# Nanobody substitutions against a RelE/ParE family toxin

The target was a type II toxin-antitoxin system RelE/ParE family toxin from Streptosporangiales, possibly a single domain of it. All structures here were modeled, so every effect on binding is a prediction and none is a measurement.

Target sequence: MEQATEYLLGLATARSKRKRRQAFDVAILLEELGATGVLENPLQHRQLEGELWELKTTELRLPYYELMDAEHGRIARITHVFEKAKGKTAEGKIPRAHIRRGLAIIEEDRKC

Starting nanobody: EVQLVESGGGLVQPGGSLRLSCAASGSITDFLYMAWYRQAPGKGRELVAGIRLGGYINYADSVKGRFTISRDNAKNTLYLQMNSLRPEDTAVYYCAFRPLGYIYFGGFGYWGQGTLVTVSS

The two are predicted to dock like this:
């Protein structure tokens, strides 16, 4: 089971109502994107570094990269998921460890 | 890839019941959203019912109280129990799965081929 899949499934099955709400927020965001077909709202996504981008919900960050699928055309793979940093200091900044993690996953995906 | 195969459609009288099945070729625990859509002649596809990640269920207003969506993870199957059927429920019914971990711009990742439900007056 991949990192992002395992994380989201863990939220969805958690006893905590807060964690289940986090999973619900992701589901709603992706449903909205599926209906519109575009990522135009900068509050919902931004570029991090190179091919790596991120989606945002209230409490979560979902780094991703785009690829071309033979059947579905333009799609994106979520590399991993993490909770937004709290507090005012460095608000809006992603820790470099998460950027390195996302870029490493892109490289790993392309080996085969 | 995952293949989705619907079954259970057919001809039924008003007030009757049908149970639709959508068998997946892989595990259904790895999907963000699983849903039934329908398309009546001359109309667009409309949502009927869905199960979101976490087990949250939604229904179109027109089917609430009459239709029940459920799943059996061991059988990798999504169900739609349709009771108190009406002529306006006549449509081709499609299952649709949105995979966990991917983003499909403008749609779902997987769709079945559809199963016809006809409710004769």
């Amino acid at each position: 089971m991949e990192q992002a899949t395992e994380y989201l499934l863990g939220l969805a099955t958690a006893r905590s109502k807060r964690k289940r709400r986090q999973a619900f927020d992701v589901a709603i965001l992706l449903e909205e994107l599926g209906a519109t077909g575009v990522l135009e709202n900068p509050l919902q996504h931004r570029q991090l570094e190179g091919e790596l981008w991120e989606l945002k919900t209230t409490e979560l960050r979902l780094p991703y990269y785009e690829l071309m699928d033979a059947e579905h055309g333009r799609i994106a793979r979520i590399t991993h998921v993490f909770e937004k940093a709290k507090g005012k200091t460095a608000e809006g900044k992603i820790p470099r460890a998460h950027i390195r993690r996302g870029l490493a996953i892109i490289e790993e995906d392309r080996k085969c | 890839e995952v293949q989705l195969v619907e079954s259970g459609g057919g001809l039924v009288q008003p007030g009757g019941s049908l149970r639709l099945s959508c068998a997946a070729s892989g595990s259904i625990t790895d999907f963000l959203y699983m849903a039934w859509y329908r398309q009546a002649p001359g109309k667009g596809r409309e949502l009927v019912a869905g199960i979101r990640l976490g087990g949250y269920i939604n229904y179109a207003d027109s089917v609430k109280g009459r239709f029940t969506i459920s799943r059996d993870n061991a059988k990798n199957t999504l169900y739609l129990q349709m009771n108190s059927l009406r002529p306006e429920d006549t449509a081709v019914y499609y299952c649709a799965f949105r995979p966990l971990g991917y983003i499909y711009f403008g749609g779902f990742g997987y769709w079945g081929q559809g199963t016809l439900v006809t409710v004769s007056s």

Residues are numbered sequentially along each chain, without an antibody numbering scheme.

The starting nanobody laid CDR3 along a target strand, with backbone hydrogen bonds from G101 to target I78 and from I103 to target A76. Its Y102, Y104 and F105 lay against that strand, while L100 met target helix residues T5, L8 and L9. CDR1 and CDR2 covered neighboring helical surface, where R52 formed a salt bridge with target E31. This design was the first baseline, the running best against which candidates were compared.

## 1. L100S and F105G

With L100S and F105G in CDR3, the candidate came out far behind in the prediction. L100 had covered target T5, L8 and L9, and F105 had spanned target G37, E66 and R74 through A76. No reliable pose remained, plausibly because so much nonpolar surface was removed.

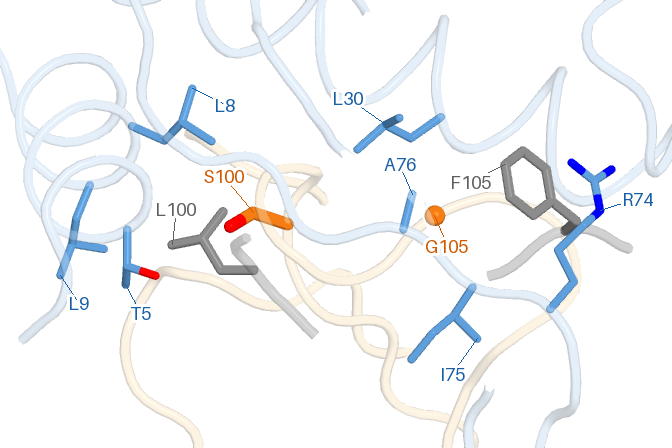
F105G and L100S laid onto the earlier pose, with old side chains gray, new ones orange and target residues, including L8, L9 and I75, blue. These views use one predicted model apiece and draw its polar contacts as dashes; the discussion ignores those that don't recur across predictions.

## 2. L53V and I103F

L53V in CDR2 and I103F in CDR3 left the prediction far behind the baseline. L53 had touched target A12 and A23, and I103 had fitted against target L30 and A76. The model found no convincing placement. Valine may have been too short, or phenylalanine too bulky.

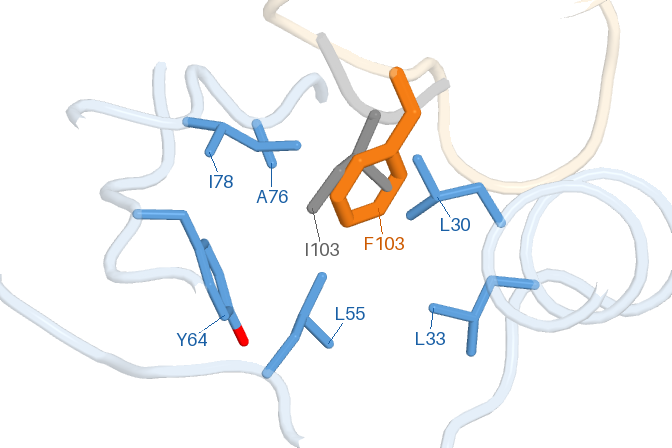
I103F near target L30, L33, A76 and I78.

## 3. Y56D and F108G

Y56D in CDR2 and F108G in CDR3 came out ahead in the prediction and became the baseline. Aspartate kept tyrosine's contact with target F24, and position 108 had no steady contact before or after. Binder F105 gained contact with target G34 and a backbone hydrogen bond to target R74. CDR3 may have settled more closely, though neither substitution could be credited alone.

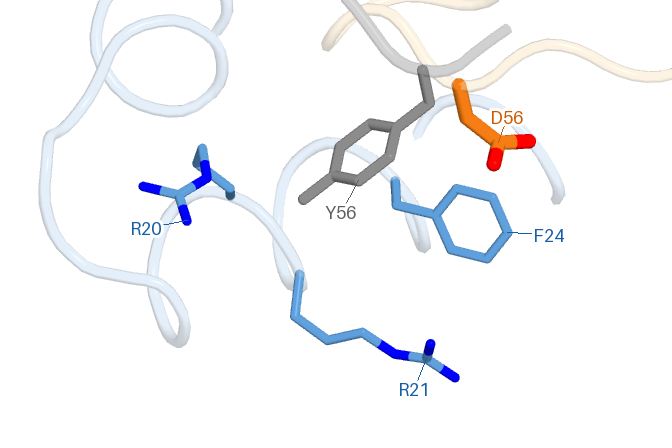
Y56D beside target R20, R21 and F24.

## 4. R52P and G101F

Pairing R52P in CDR2 with G101F in CDR3 put the candidate far behind in the prediction. F101 kept the backbone bond to target I78 and reached target T5, but proline gave up arginine's contact with target I28 and salt bridge to target E31. Binder Y37 and R98 engaged that glutamate instead, while L32 lost target A27 and L30, suggesting an unfavorable shift across the helix.

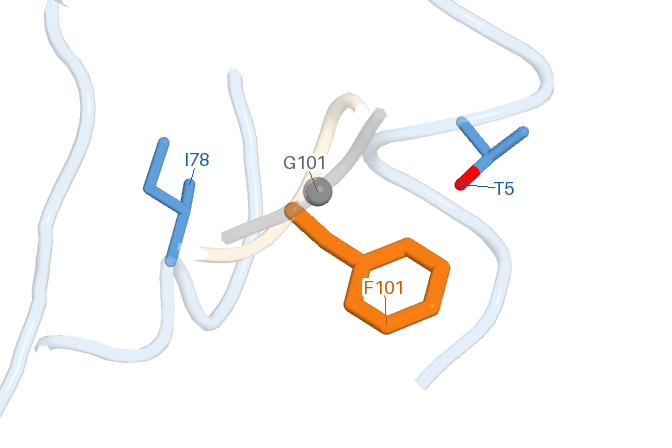
G101F with target T5 and I78.

## 5. I57T

I57T, alone in CDR2, fell behind in the prediction. Neither side chain steadily touched the target, yet binder R52 lost target I28 and the E31 salt bridge, and L53 lost target A23. Isoleucine may have supported the loop's shape better than the smaller, polar threonine.

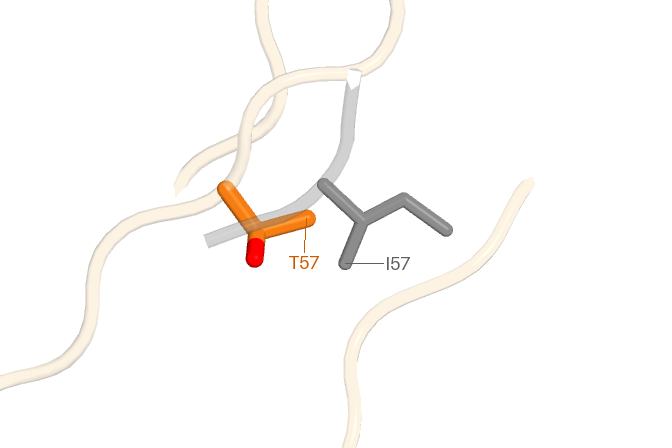
I57T, with no target residue close enough to draw.

## 6. G54H and Y104Q

The prediction placed G54H in CDR2 with Y104Q in CDR3 far behind. G54 had only grazed target A12, while Y104 had rested against target H72 and I75. The candidate had no dependable pose, perhaps through crowding at 54 or loss of the ring at 104.

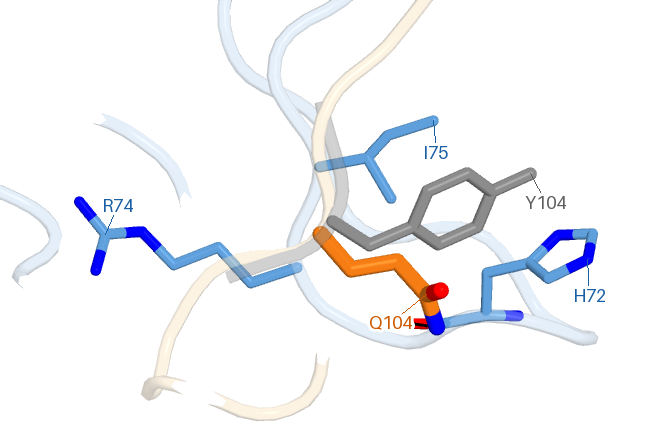
Y104Q near target H72, R74 and I75.

## 7. L53F and Y104D

L53F in CDR2 and Y104D in CDR3 also came out far behind in the prediction. The complex could not be placed with confidence. Phenylalanine may have overfilled leucine's place by target A12 and A23, and charged aspartate was probably a poor replacement for a ring against target I75.

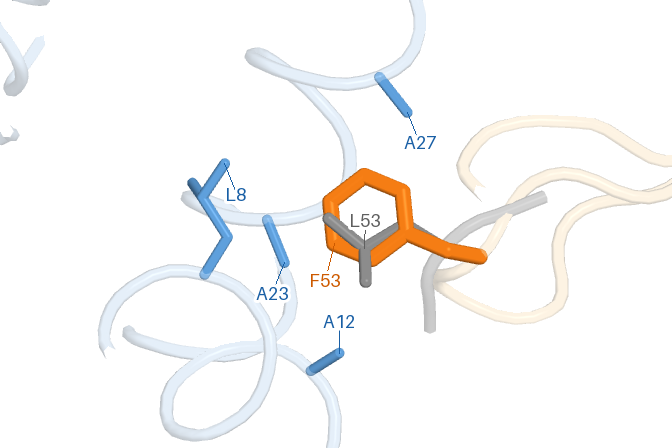
L53F among target L8, A12, A23 and A27.

## 8. D30Y and F105E

Combining D30Y in CDR1 with F105E in CDR3 sent the candidate far behind in the prediction, without a trustworthy pose. D30 had merely brushed target T5 and L9, whereas F105 had occupied a broad site including target L33, E66 and A76. Glutamate there may have been repelled by target E66, although D30Y could also have contributed.

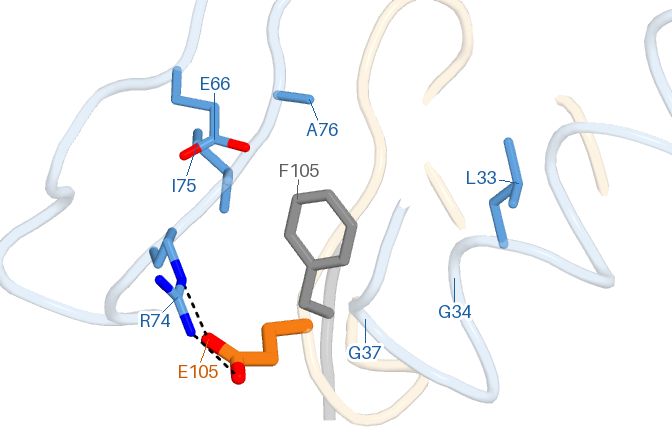
F105E with target L33, E66, R74 and A76.

## 9. L100V and F105G

The CDR3 pair L100V and F105G landed far behind in the prediction. Again no reliable pose emerged. Unlike the earlier serine, valine kept a hydrophobic group for target T5, L8 and L9, but this did not rescue a design lacking the side chain at 105.

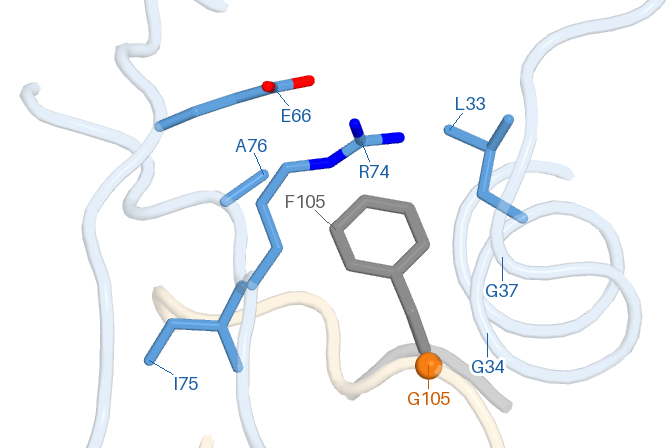
F105G beside target L33, G37, E66 and I75.

## 10. G54M and Y102V

G54M in CDR2 with Y102V in CDR3 came out far behind in the prediction. Methionine reached target A12 and A23, possibly displacing binder L53, which lost the latter. Valine kept tyrosine's contact with target I75 but not R77, and binder L100 lost target L8. A new hydrogen bond from binder Y33 to target E31 apparently did not compensate.

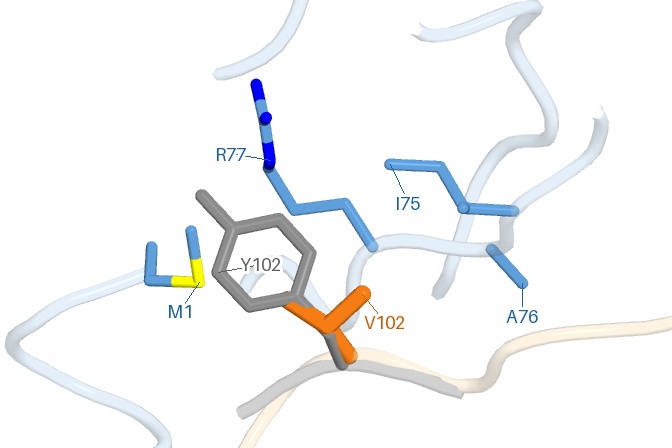
Y102V along target I75, A76 and R77.

## 11. R52L and Y104A

In the prediction, R52L in CDR2 with Y104A in CDR3 trailed the baseline. Leucine could not form the salt bridge to target E31 and instead met target A12, A23 and F24, while binder L53 lost both alanines. A104 only skimmed target H72 and I75, where tyrosine had lain. Either the lost charge or the lost ring could have mattered.

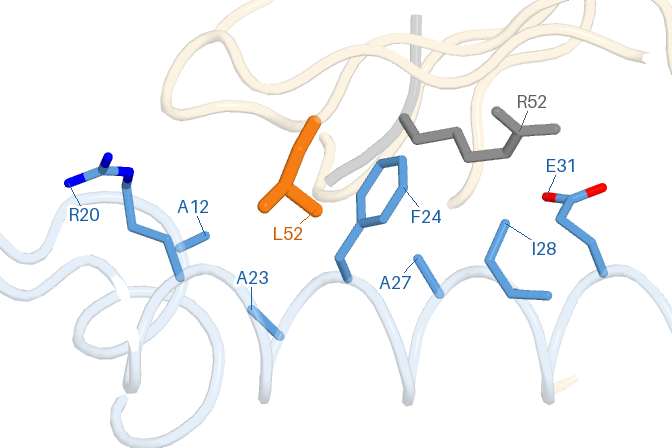
R52L with target A12, A23, F24 and E31.

## 12. G101L and G108Y

G101L and G108Y, both in CDR3, moved ahead in the prediction and were carried forward. Leucine preserved the backbone bond to target I78 and added contact with target E2, A4 and I78, plausibly filling space that glycine had left empty. Y108 made no steady contact. Elsewhere, binder L53 traded target A23 for L8, L100 lost target L9, and E1 no longer sat near the like charge of target E71. The pairing left the credit uncertain.

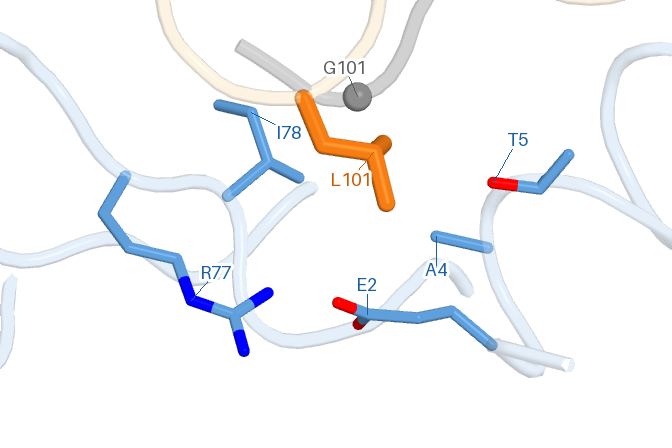
G101L against target E2, A4 and I78.

## 13. F105S

On its own, F105S in CDR3 came out behind in the prediction. Phenylalanine had contacted target L33, G37, E66, R74 and A76 and made a backbone bond to R74. Serine retained only glancing contact with target G34 and R74. This isolated loss suggested that the site needed a large side chain, consistent with the earlier glycine candidates.

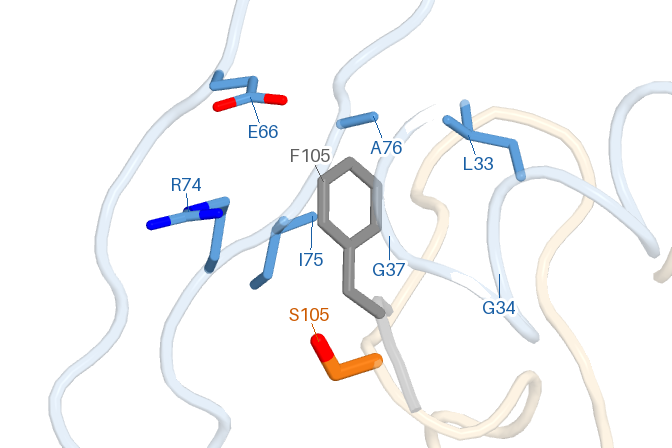
F105S near target L33, G34, E66 and R74.

## 14. Y33A and R52N

Y33A in CDR1 and R52N in CDR2 dropped far behind in the prediction. Position 33 stayed at the fringe of target E31, but the short, neutral asparagine lost arginine's salt bridge to it and contact with target F24. Binder R98 took up the glutamate, apparently without making up for the loss.

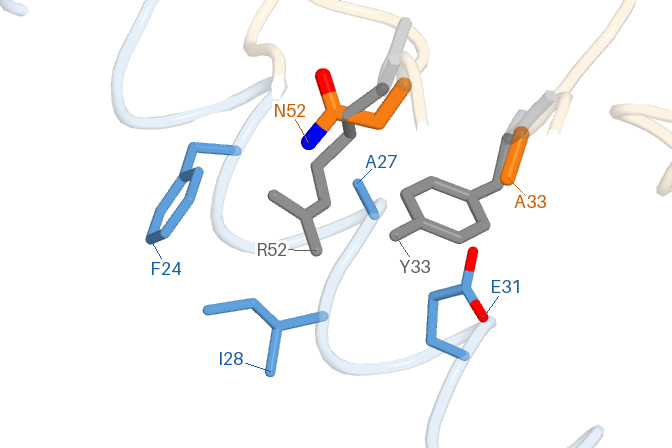
R52N and Y33A facing target F24, A27, I28 and E31.

## 15. G109R

G109R in CDR3 came out ahead in the prediction and joined the baseline. Glycine had scarcely reached target H72, whereas arginine lay against it. The long side chain probably added useful contact at the edge of the interface, with no salt bridge seen.

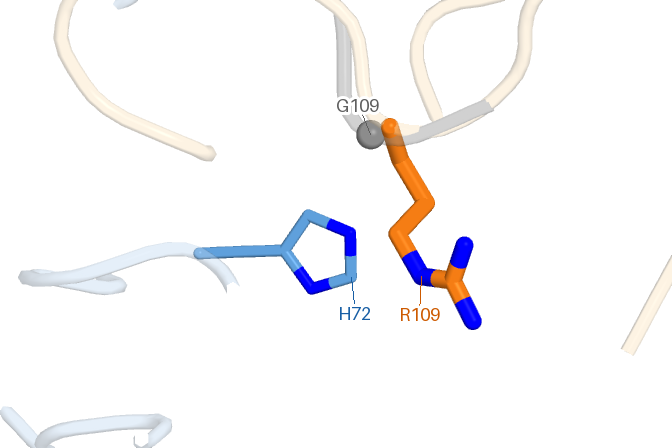
G109R beside target H72.

## 16. Y33V and F105Y

The prediction put Y33V in CDR1 with F105Y in CDR3 ahead, making this the new baseline. Valine maintained contact with target E31. Y105 kept phenylalanine's contacts and backbone bond while adding a hydrogen bond to target E66, and binder D30 gained target L9. A ring tipped with a hydroxyl plausibly suited this partly polar site, but neither substitution was tested alone.

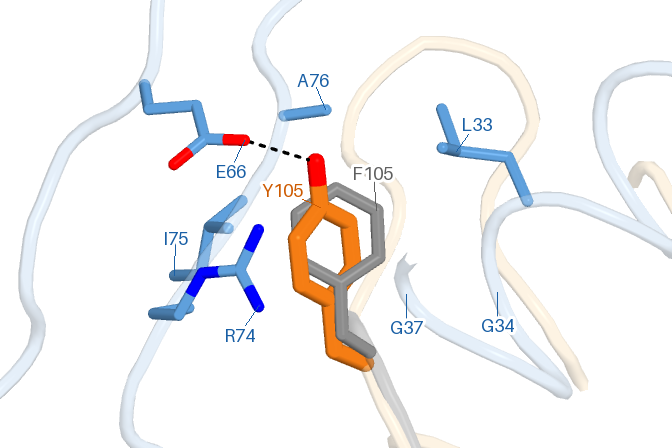
F105Y with target L33, G37, E66, R74 and A76.

## What the predictions favor

Candidate 16 was the best overall, far ahead of the start in the prediction and with a confidently modeled interface. It carried Y33V, Y56D, G101L, F105Y, F108Y and G109R.

Final nanobody: EVQLVESGGGLVQPGGSLRLSCAASGSITDFLVMAWYRQAPGKGRELVAGIRLGGDINYADSVKGRFTISRDNAKNTLYLQMNSLRPEDTAVYYCAFRPLLYIYYGGYRYWGQGTLVTVSS

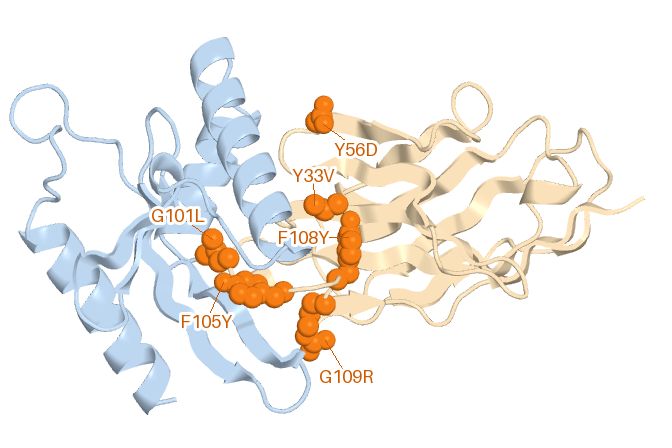
The whole final complex, with the target pale blue, the binder pale orange and side chains that differ from the start as orange spheres.

The predictions favor a CDR3 that pairs its backbone with target R74, A76 and I78 and covers the surrounding surface. The clearest side-chain preference was for an aromatic at binder 105, with tyrosine able to bond to target E66. The best design also had leucines at 100 and 101 against the target's first helix, isoleucine at 103 by target L30 and L33, and tyrosines at 102 and 104 over target I75, though these positions were only changed in pairs. Arginine at 109 improved the prediction by itself, probably through target H72.

In CDR2, the predictions favor arginine at 52 for target E31, leucine at 53 by target L8 and A12, glycine at 54 and isoleucine at 57, even without direct contact there. They argue against small or acidic residues at 105 and, less directly, against removing the charge at 52, dropping the rings at 102 or 104, or adding bulk at 53, 54 or 103.